The surface covered by this binder ran along a helix bearing both hydrophobic and acidic side chains, across some neighbouring polar loops, and onto a loop displaying proline, phenylalanine and valine. It belonged to a LytTR-family two-component transcriptional regulator from an unclassified Imperialibacter.

Target sequence: MKILVVENNSIVASDIVISLSDMGYEVVKWVKTGKEALEAVHELAPDLIIMDINLDGPMDGIQAAELVSKIQLVPIIYLTAYSDNTTFERAKKTHPFAYLVKPFVEKDLGFAIDLAIDNFSKQPQASTITTSPTEHLVLDAVFLKVNKHYIKILLRDILYVQAERSYCKVFTVEKIHLLTMSLHTFETKLNSQDFVRVSRSALVNIHHVDSFENHSVWLGDQEIRISRSFQDAFQSKFLSI

The binder was a 67-residue miniprotein with two helices joined by a loop.

Starting sequence: MSRETLEKMLAIVEDMIEDTMVTLREMAPIRYEKGRPGNYSEDENELYVVFRDLKKMKRIIEKELAQ

The two are predicted to dock like this:
Amino acid sequence: MKILVVENNSIVASDIVISLSDMGYEVVKWVKTGKEALEAVHELAPDLIIMDINLDGPMDGIQAAELVSKIQLVPIIYLTAYSDNTTFERAKKTHPFAYLVKPFVEKDLGFAIDLAIDNFSKQPQASTITTSPTEHLVLDAVFLKVNKHYIKILLRDILYVQAERSYCKVFTVEKIHLLTMSLHTFETKLNSQDFVRVSRSALVNIHHVDSFENHSVWLGDQEIRISRSFQDAFQSKFLSI
Amino acid sequence: MSRETLEKMLAIVEDMIEDTMVTLREMAPIRYEKGRPGNYSEDENELYVVFRDLKKMKRIIEKELAQ
Repeated sequence: MKILVVENNSIVASDIVISLSDMGYEVVKWVKTGKEALEAVHELAPDLIIMDINLDGPMDGIQAAELVSKIQLVPIIYLTAYSDNTTFERAKKTHPFAYLVKPFVEKDLGFAIDLAIDNFSKQPQASTITTSPTEHLVLDAVFLKVNKHYIKILLRDILYVQAERSYCKVFTVEKIHLLTMSLHTFETKLNSQDFVRVSRSALVNIHHVDSFENHSVWLGDQEIRISRSFQDAFQSKFLSI
Repeated sequence: MSRETLEKMLAIVEDMIEDTMVTLREMAPIRYEKGRPGNYSEDENELYVVFRDLKKMKRIIEKELAQ
């Protein structure tokens, strides 16, 4: 995960960078201004931005975040202080993915990152995209972060999702995508009745099911095991005779 | 160094971190009342350096306890 840090105070920024590095995150750049933040987003395509609201120059962090959203969909964590009530209310109106109050410990930073990722996947724009100048076209899709790009994947093109330790394999009609999140988190963010859990480790798109029995489901040649506790919920999705 | 000694040192460092955080939170309103919320005073910057270094000490102690 590549993180951009936008903070005008060098001591606070040093603390953030050290904390992120110790947690195993990559800080691709630290910048002090909203303008520099926009340039860095353009050049480096970060996976997450930690943005101080109070930046050097004419552009504050809220204004910078608004301009970033026109360039790229990326989760943003705002940095703020307890006493900044007016600026905090402005930040809330931008529907932030998360905010973090300074000073903070690494536990707080970890929670803020998790919250920002969770809130990012719940945004309506992440699930529904208008693809033409006509306002009548709406796609059920999700943007998956793959390397430095967000890739649009139509929900109908997802076959199944398999948990692998700390990440998910998303099997689509064209290729497999790897996401650094839990299967539970992916299922919650996807929030689709077309997907059903068949075990602790597998989520299946019901529109791609070819056949099933009590213990197995087949999507083409792929057999996926159904755990006993998931059998009733799975079978309830289908009309069977 | 004994596990008991490391645990006592960790508790002390954690208390110092908490005290430092409280003080920094109490100093922040002064910047906002002056209309310059991004301009940290010299005293705030010095205390923030202490805060950062205390967190480094905590990490070192935690690594020793995990061995």

Every structure and change in binding described here was computed rather than measured. Each trial mutated the best design so far, called the template.

The first trial was G38S/V49A. In the binder's loop, G38 made a backbone hydrogen bond to target N8, while V49 in helix 2 rested on target I11. The pair helped predicted binding and became the template. S38 kept the backbone bond, packed against target N54 and hydrogen-bonded to target D56, whereas A49 only grazed I11. The serine hydroxyl seemed the likelier contributor, though this trial alone could not separate the mutations.

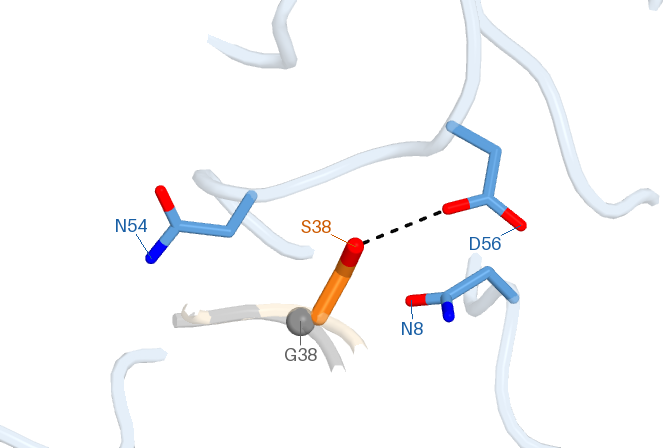
G38S beside target N8, N54 and D56, with the old side chain gray, the new one orange and target residues blue. Only one of the repeated predictions is pictured each time, with dashes for its possible hydrogen bonds; the discussion ignores those that don't recur across predictions.

F51Y added a hydroxyl to a helix 2 ring that lay against target P103. The binder bearing it was predicted to underperform the template. Y51 kept that contact and hydrogen-bonded to the backbone of target F104, but binder K55 and K56 came away from target V105 and I18, respectively. Accommodating the hydroxyl may have cost more in packing than the bond returned.

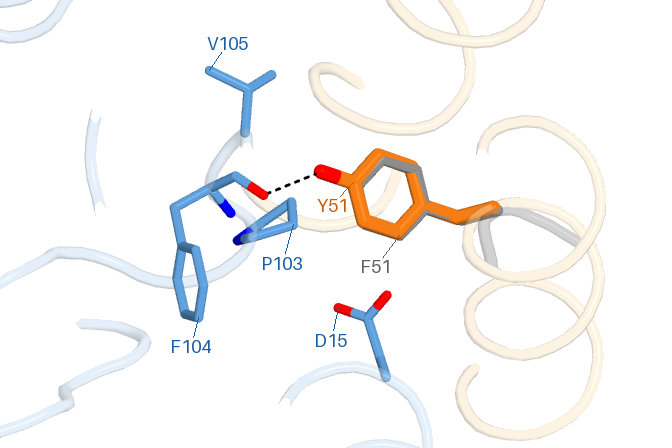
F51Y near target D15, P103, F104 and V105, with the old binder superimposed on the new pose.

R52N shortened a helix 2 arginine that hydrogen-bonded to target S14 and lay across S14, D15 and I18. Predicted affinity went down. N52 bonded to the backbone of target I11 and still touched D15, but missed S14 and I18, and binder Y40 lost its bond to target K102. Asparagine was probably too short to span this stretch of helix.

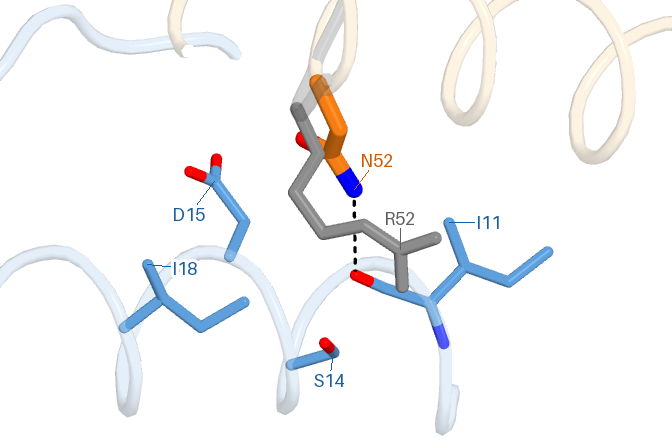
R52N with target I11, S14, D15 and I18.

K56R exchanged one positive side chain for another where helix 2 leaned on target I18. In a word, the prediction was neutral, and the template stayed. Arginine also leaned on I18, suggesting that either aliphatic stalk could serve.

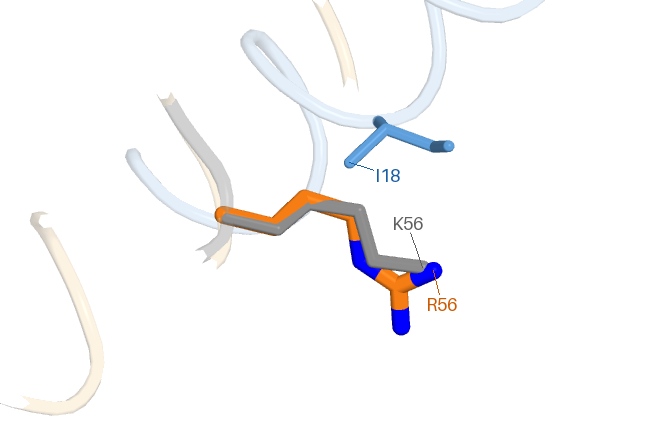
K56R beside target I18.

S38G/D53V removed the serine that engaged target N8, N54 and D56, along with a helix 2 aspartate that had no persistent target contact. For this variant, modelled affinity fell. G38 retained only the backbone bond to N8, V53 found no partner, and binder K56 left target I18. That fitted a useful role for the serine, although D53V may have shared the cost.

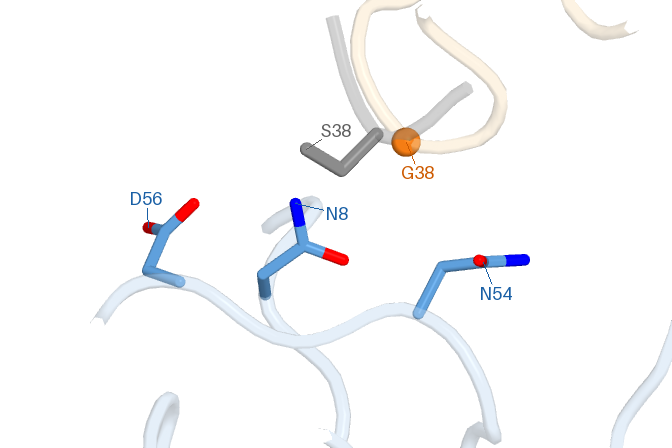
S38G with target N8, N54 and D56.

K55A/R59I replaced two positive residues in helix 2. K55 formed a salt bridge with target D15, bonded to the backbone of target F104 and touched V105, while R59 paired with target D22. The mutations hurt predicted binding badly. The binder could no longer be placed reliably, so there were no new contacts to read. Losing charge complementarity with the acidic helix was a plausible cause.

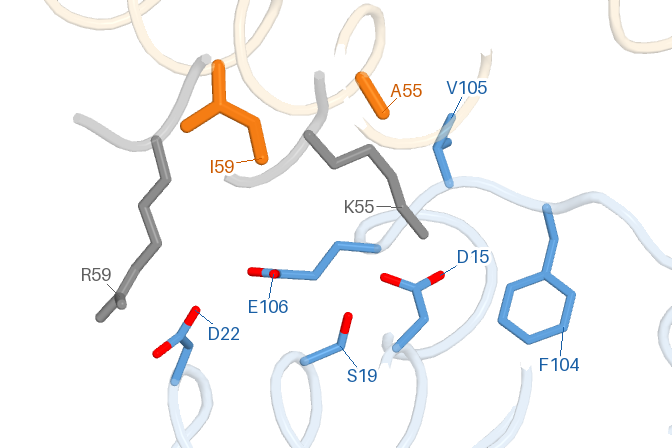
K55A/R59I with target D15, S19, D22, F104, V105 and E106.

L24R changed a helix 1 leucine that sat against target P103. This binder fell far short of the template in the prediction, and no trustworthy bound arrangement emerged. Binder M21, L24, Y48 and F51 had gathered around that proline, and a long, charged side chain presumably disrupted this largely nonpolar cluster.

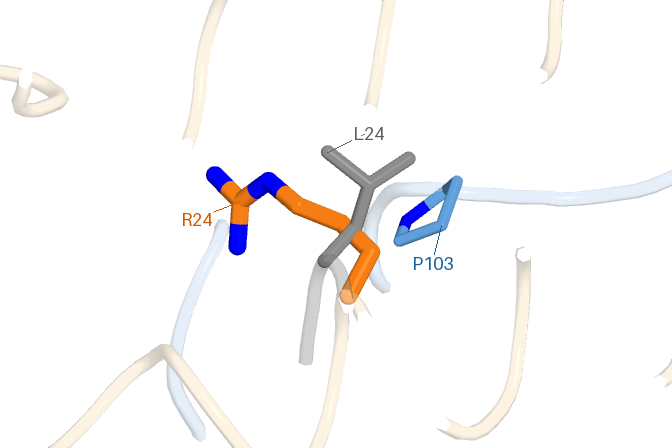
L24R beside target P103.

Y32A/R52K altered both helices. Y32 hydrogen-bonded to target N54 and packed against N54 and Y82, while R52 spanned target S14, D15 and I18. Computed affinity dropped. A32 made no lasting contact, and K52 held S14 and D15 but not I18. Binder K55 and K56 also lost packing. Positive charge alone may not have replaced arginine, but the missing tyrosine could equally have explained the result.

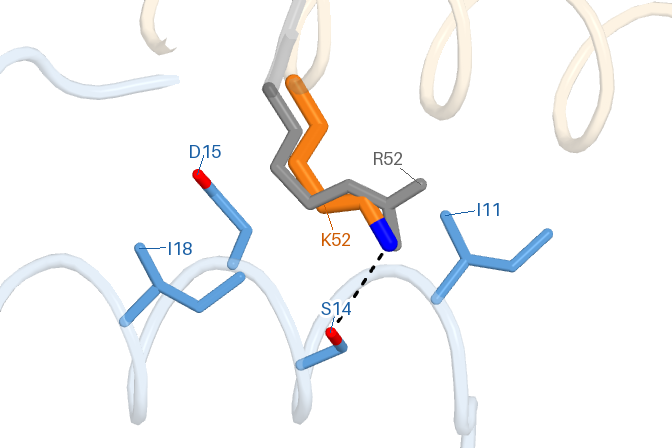
R52K with target I11, S14, D15 and I18.

A28H/R52A enlarged a helix 1 alanine touching target A81 and truncated the same arginine. The one-word summary of the prediction was worse. H28 merely brushed A81, and A52 reached only target D15. Nearby contacts shifted, with binder Y32 bonding to target D84 instead of N54, and binder I30 and R36 picking up target Y82 and L55. Those gains apparently did not offset the losses.

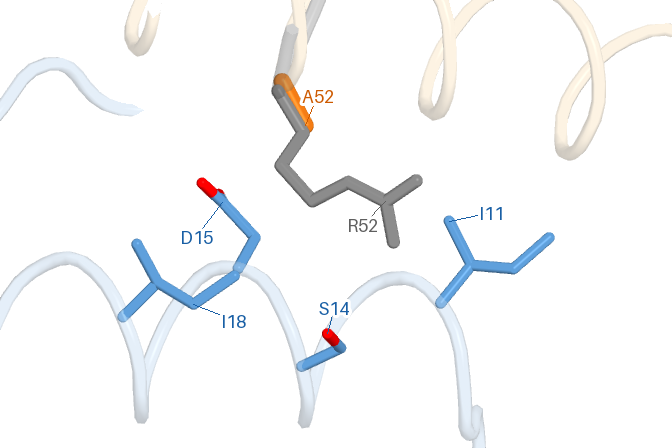
R52A with target I11, S14, D15 and I18.

R25Y/K56M replaced a helix 1 arginine lying on target P103 and the lysine on target I18. For this variant, expected affinity fell steeply. Y25 scarcely reached P103, M56 had no stable contact, and binder Y32, P37 and S38 lost interactions with target N54 or N8. Such distant losses suggested that the binder had shifted, though neither mutation could be singled out.

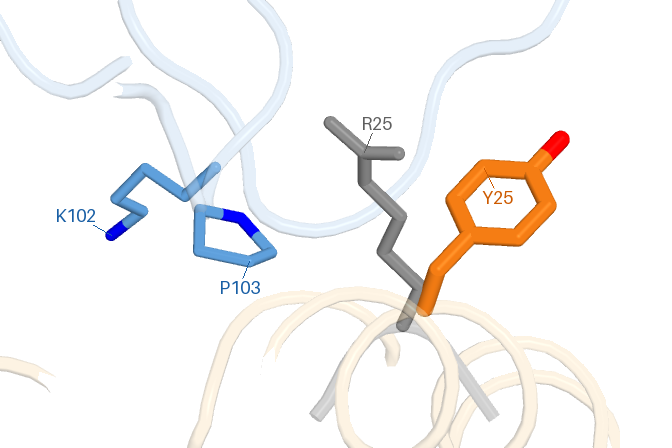
R25Y near target K102 and P103.

S38A removed just the hydroxyl from the loop serine that met target N8, N54 and D56. It hurt modelled binding. A38 only skimmed N54, the bonds to N8 and D56 disappeared, and binder Y40 lost its hold on target N9 and K102. This isolated the serine's contribution, and implied that its hydroxyl helped seat the surrounding loop.

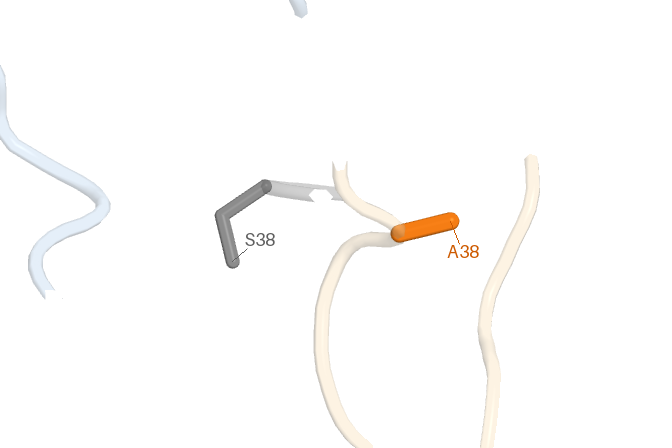
S38A, with the old binder superimposed on the new pose and no target residue near enough to draw.

S38D/R59Q changed that serine again, together with the arginine salt-bridged to target D22. The resulting binder was predicted to trail the template by a wide margin. D38 kept the backbone bond to target N8 but brought a negative charge close to target D56. Q59 still touched and hydrogen-bonded to D22, without the ionic pairing. Repulsion at one site and weaker attraction at the other could both have contributed.

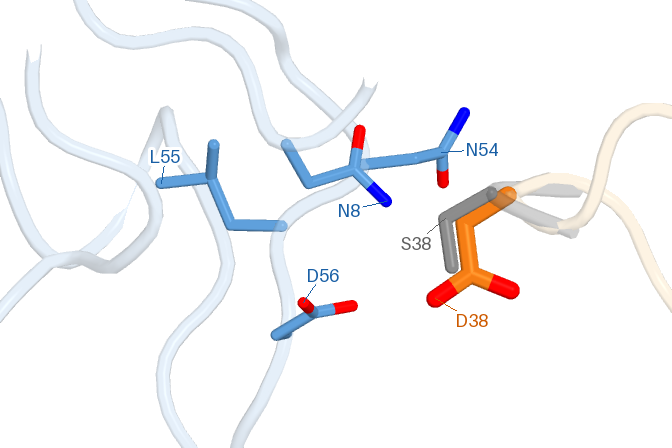
S38D with target N8, N54, L55 and D56.

K55L put leucine in place of the lysine linking target D15, F104 and V105. Predicted affinity went sharply down, and the binder had no dependable placement. Leucine could offer neither the salt bridge nor the hydrogen bond to the target backbone, so the lysine's charged tip was probably central to the interface.

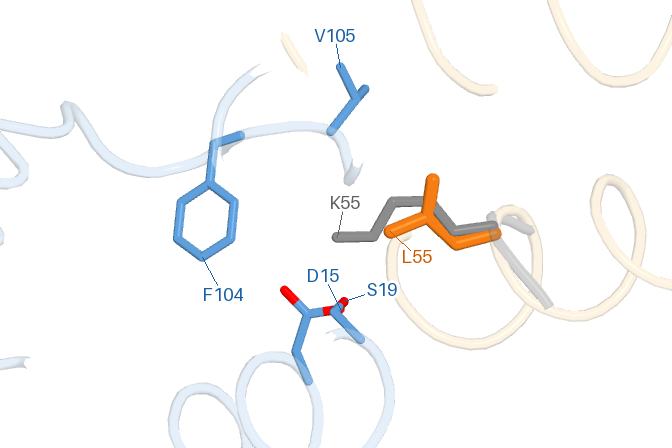
K55L near target D15, S19, F104 and V105, with the variant superimposed on the earlier design's pose.

P29A/K56Q replaced a helix 1 proline touching target Y82 and the lysine on target I18. Put in a word, the prediction was better, and both mutations entered the template. Q56 still packed against I18, while A29 had no sustained contact and binder Y32 also left Y82. The contacts did not explain the gain. Alanine may have suited the helix better than proline, but neither mutation was tested alone.

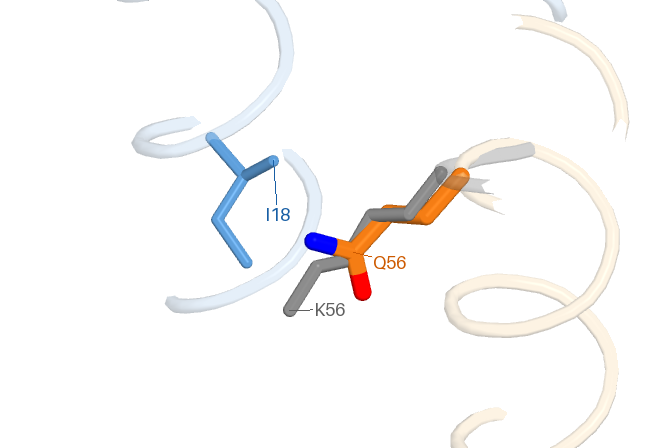
K56Q beside target I18.

Y32N/K55E changed the tyrosine, now bonded to target N54 and resting on A81, and reversed the charge of the lysine engaging target D15, F104 and V105. For this variant, computed affinity fell far below the template's, with no reliable complex to inspect. Glutamate would be expected to repel D15, consistent with the other replacements of K55, though Y32N may have added to the loss.

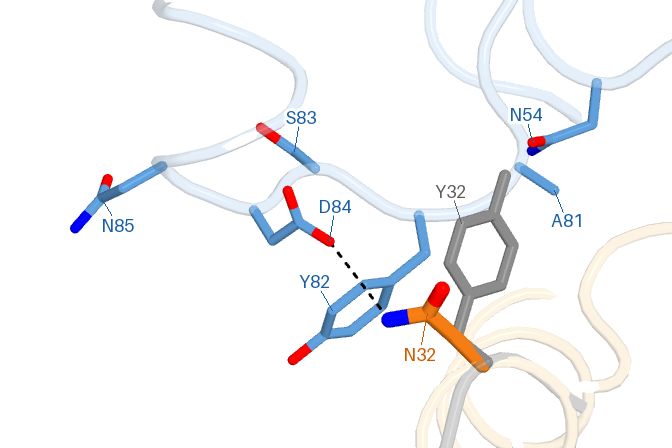
Y32N with target N54, A81, Y82, S83, D84 and N85.

T20S removed a methyl group from a helix 1 residue with no regular target contact. It helped predicted binding and was carried forward. S20 made no steady contact either, although binder R59 gained a hydrogen bond to the backbone of target D22. Any benefit was presumably indirect, perhaps through a small adjustment between the helices.

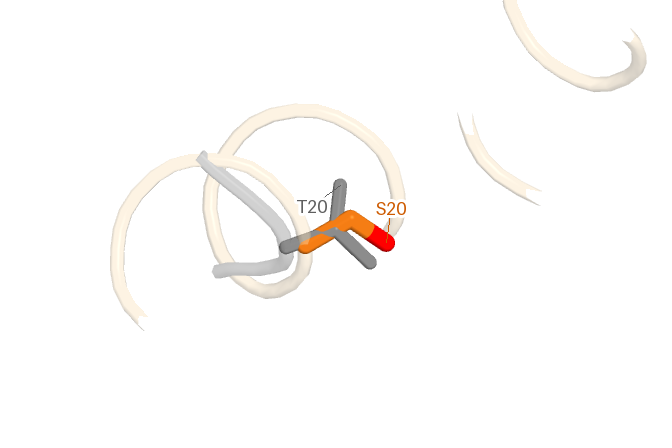
T20S, with no target residue near enough to draw.

The best design overall carried T20S/P29A/G38S/V49A/K56Q. It was predicted to bind far better than the starting design, with a confidently modelled interface.

Final sequence: MSRETLEKMLAIVEDMIEDSMVTLREMAAIRYEKGRPSNYSEDENELYAVFRDLKQMKRIIEKELAQ

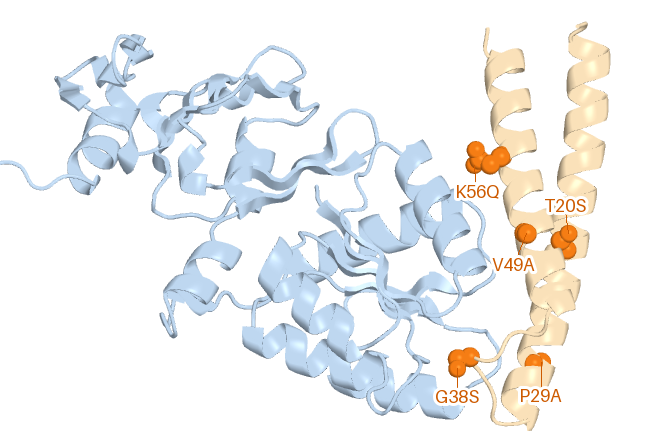
The whole final complex, with the target pale blue, the binder pale orange and side chains that differ from the start as orange spheres.

The predictions favored long, positive side chains facing the target's acidic helix. Binder K55 tied target D15 to the F104 backbone, R52 stretched across target S14, D15 and I18, and R59 paired with target D22 and E106, although R59 was never mutated alone. They also favored nonpolar packing around target P103 from binder M21, L24, Y48 and F51, and a small hydrogen-bonding serine at binder position 38 beside target N8 and D56. Binder Y32, Y40 and N45 added hydrogen bonds to target N54, K102 and N9, respectively, but their individual worth went untested. Binder position 56 was more permissive, with lysine, arginine and glutamine all reaching target I18.

On the binder, the predictions disfavored removing or reversing the charge at 55, shortening 52, introducing arginine at 24 or a hydroxyl at 51, and replacing S38, including with an acid beside target D56. A new hydrogen bond was no assurance of better predicted binding when existing packing was lost with it.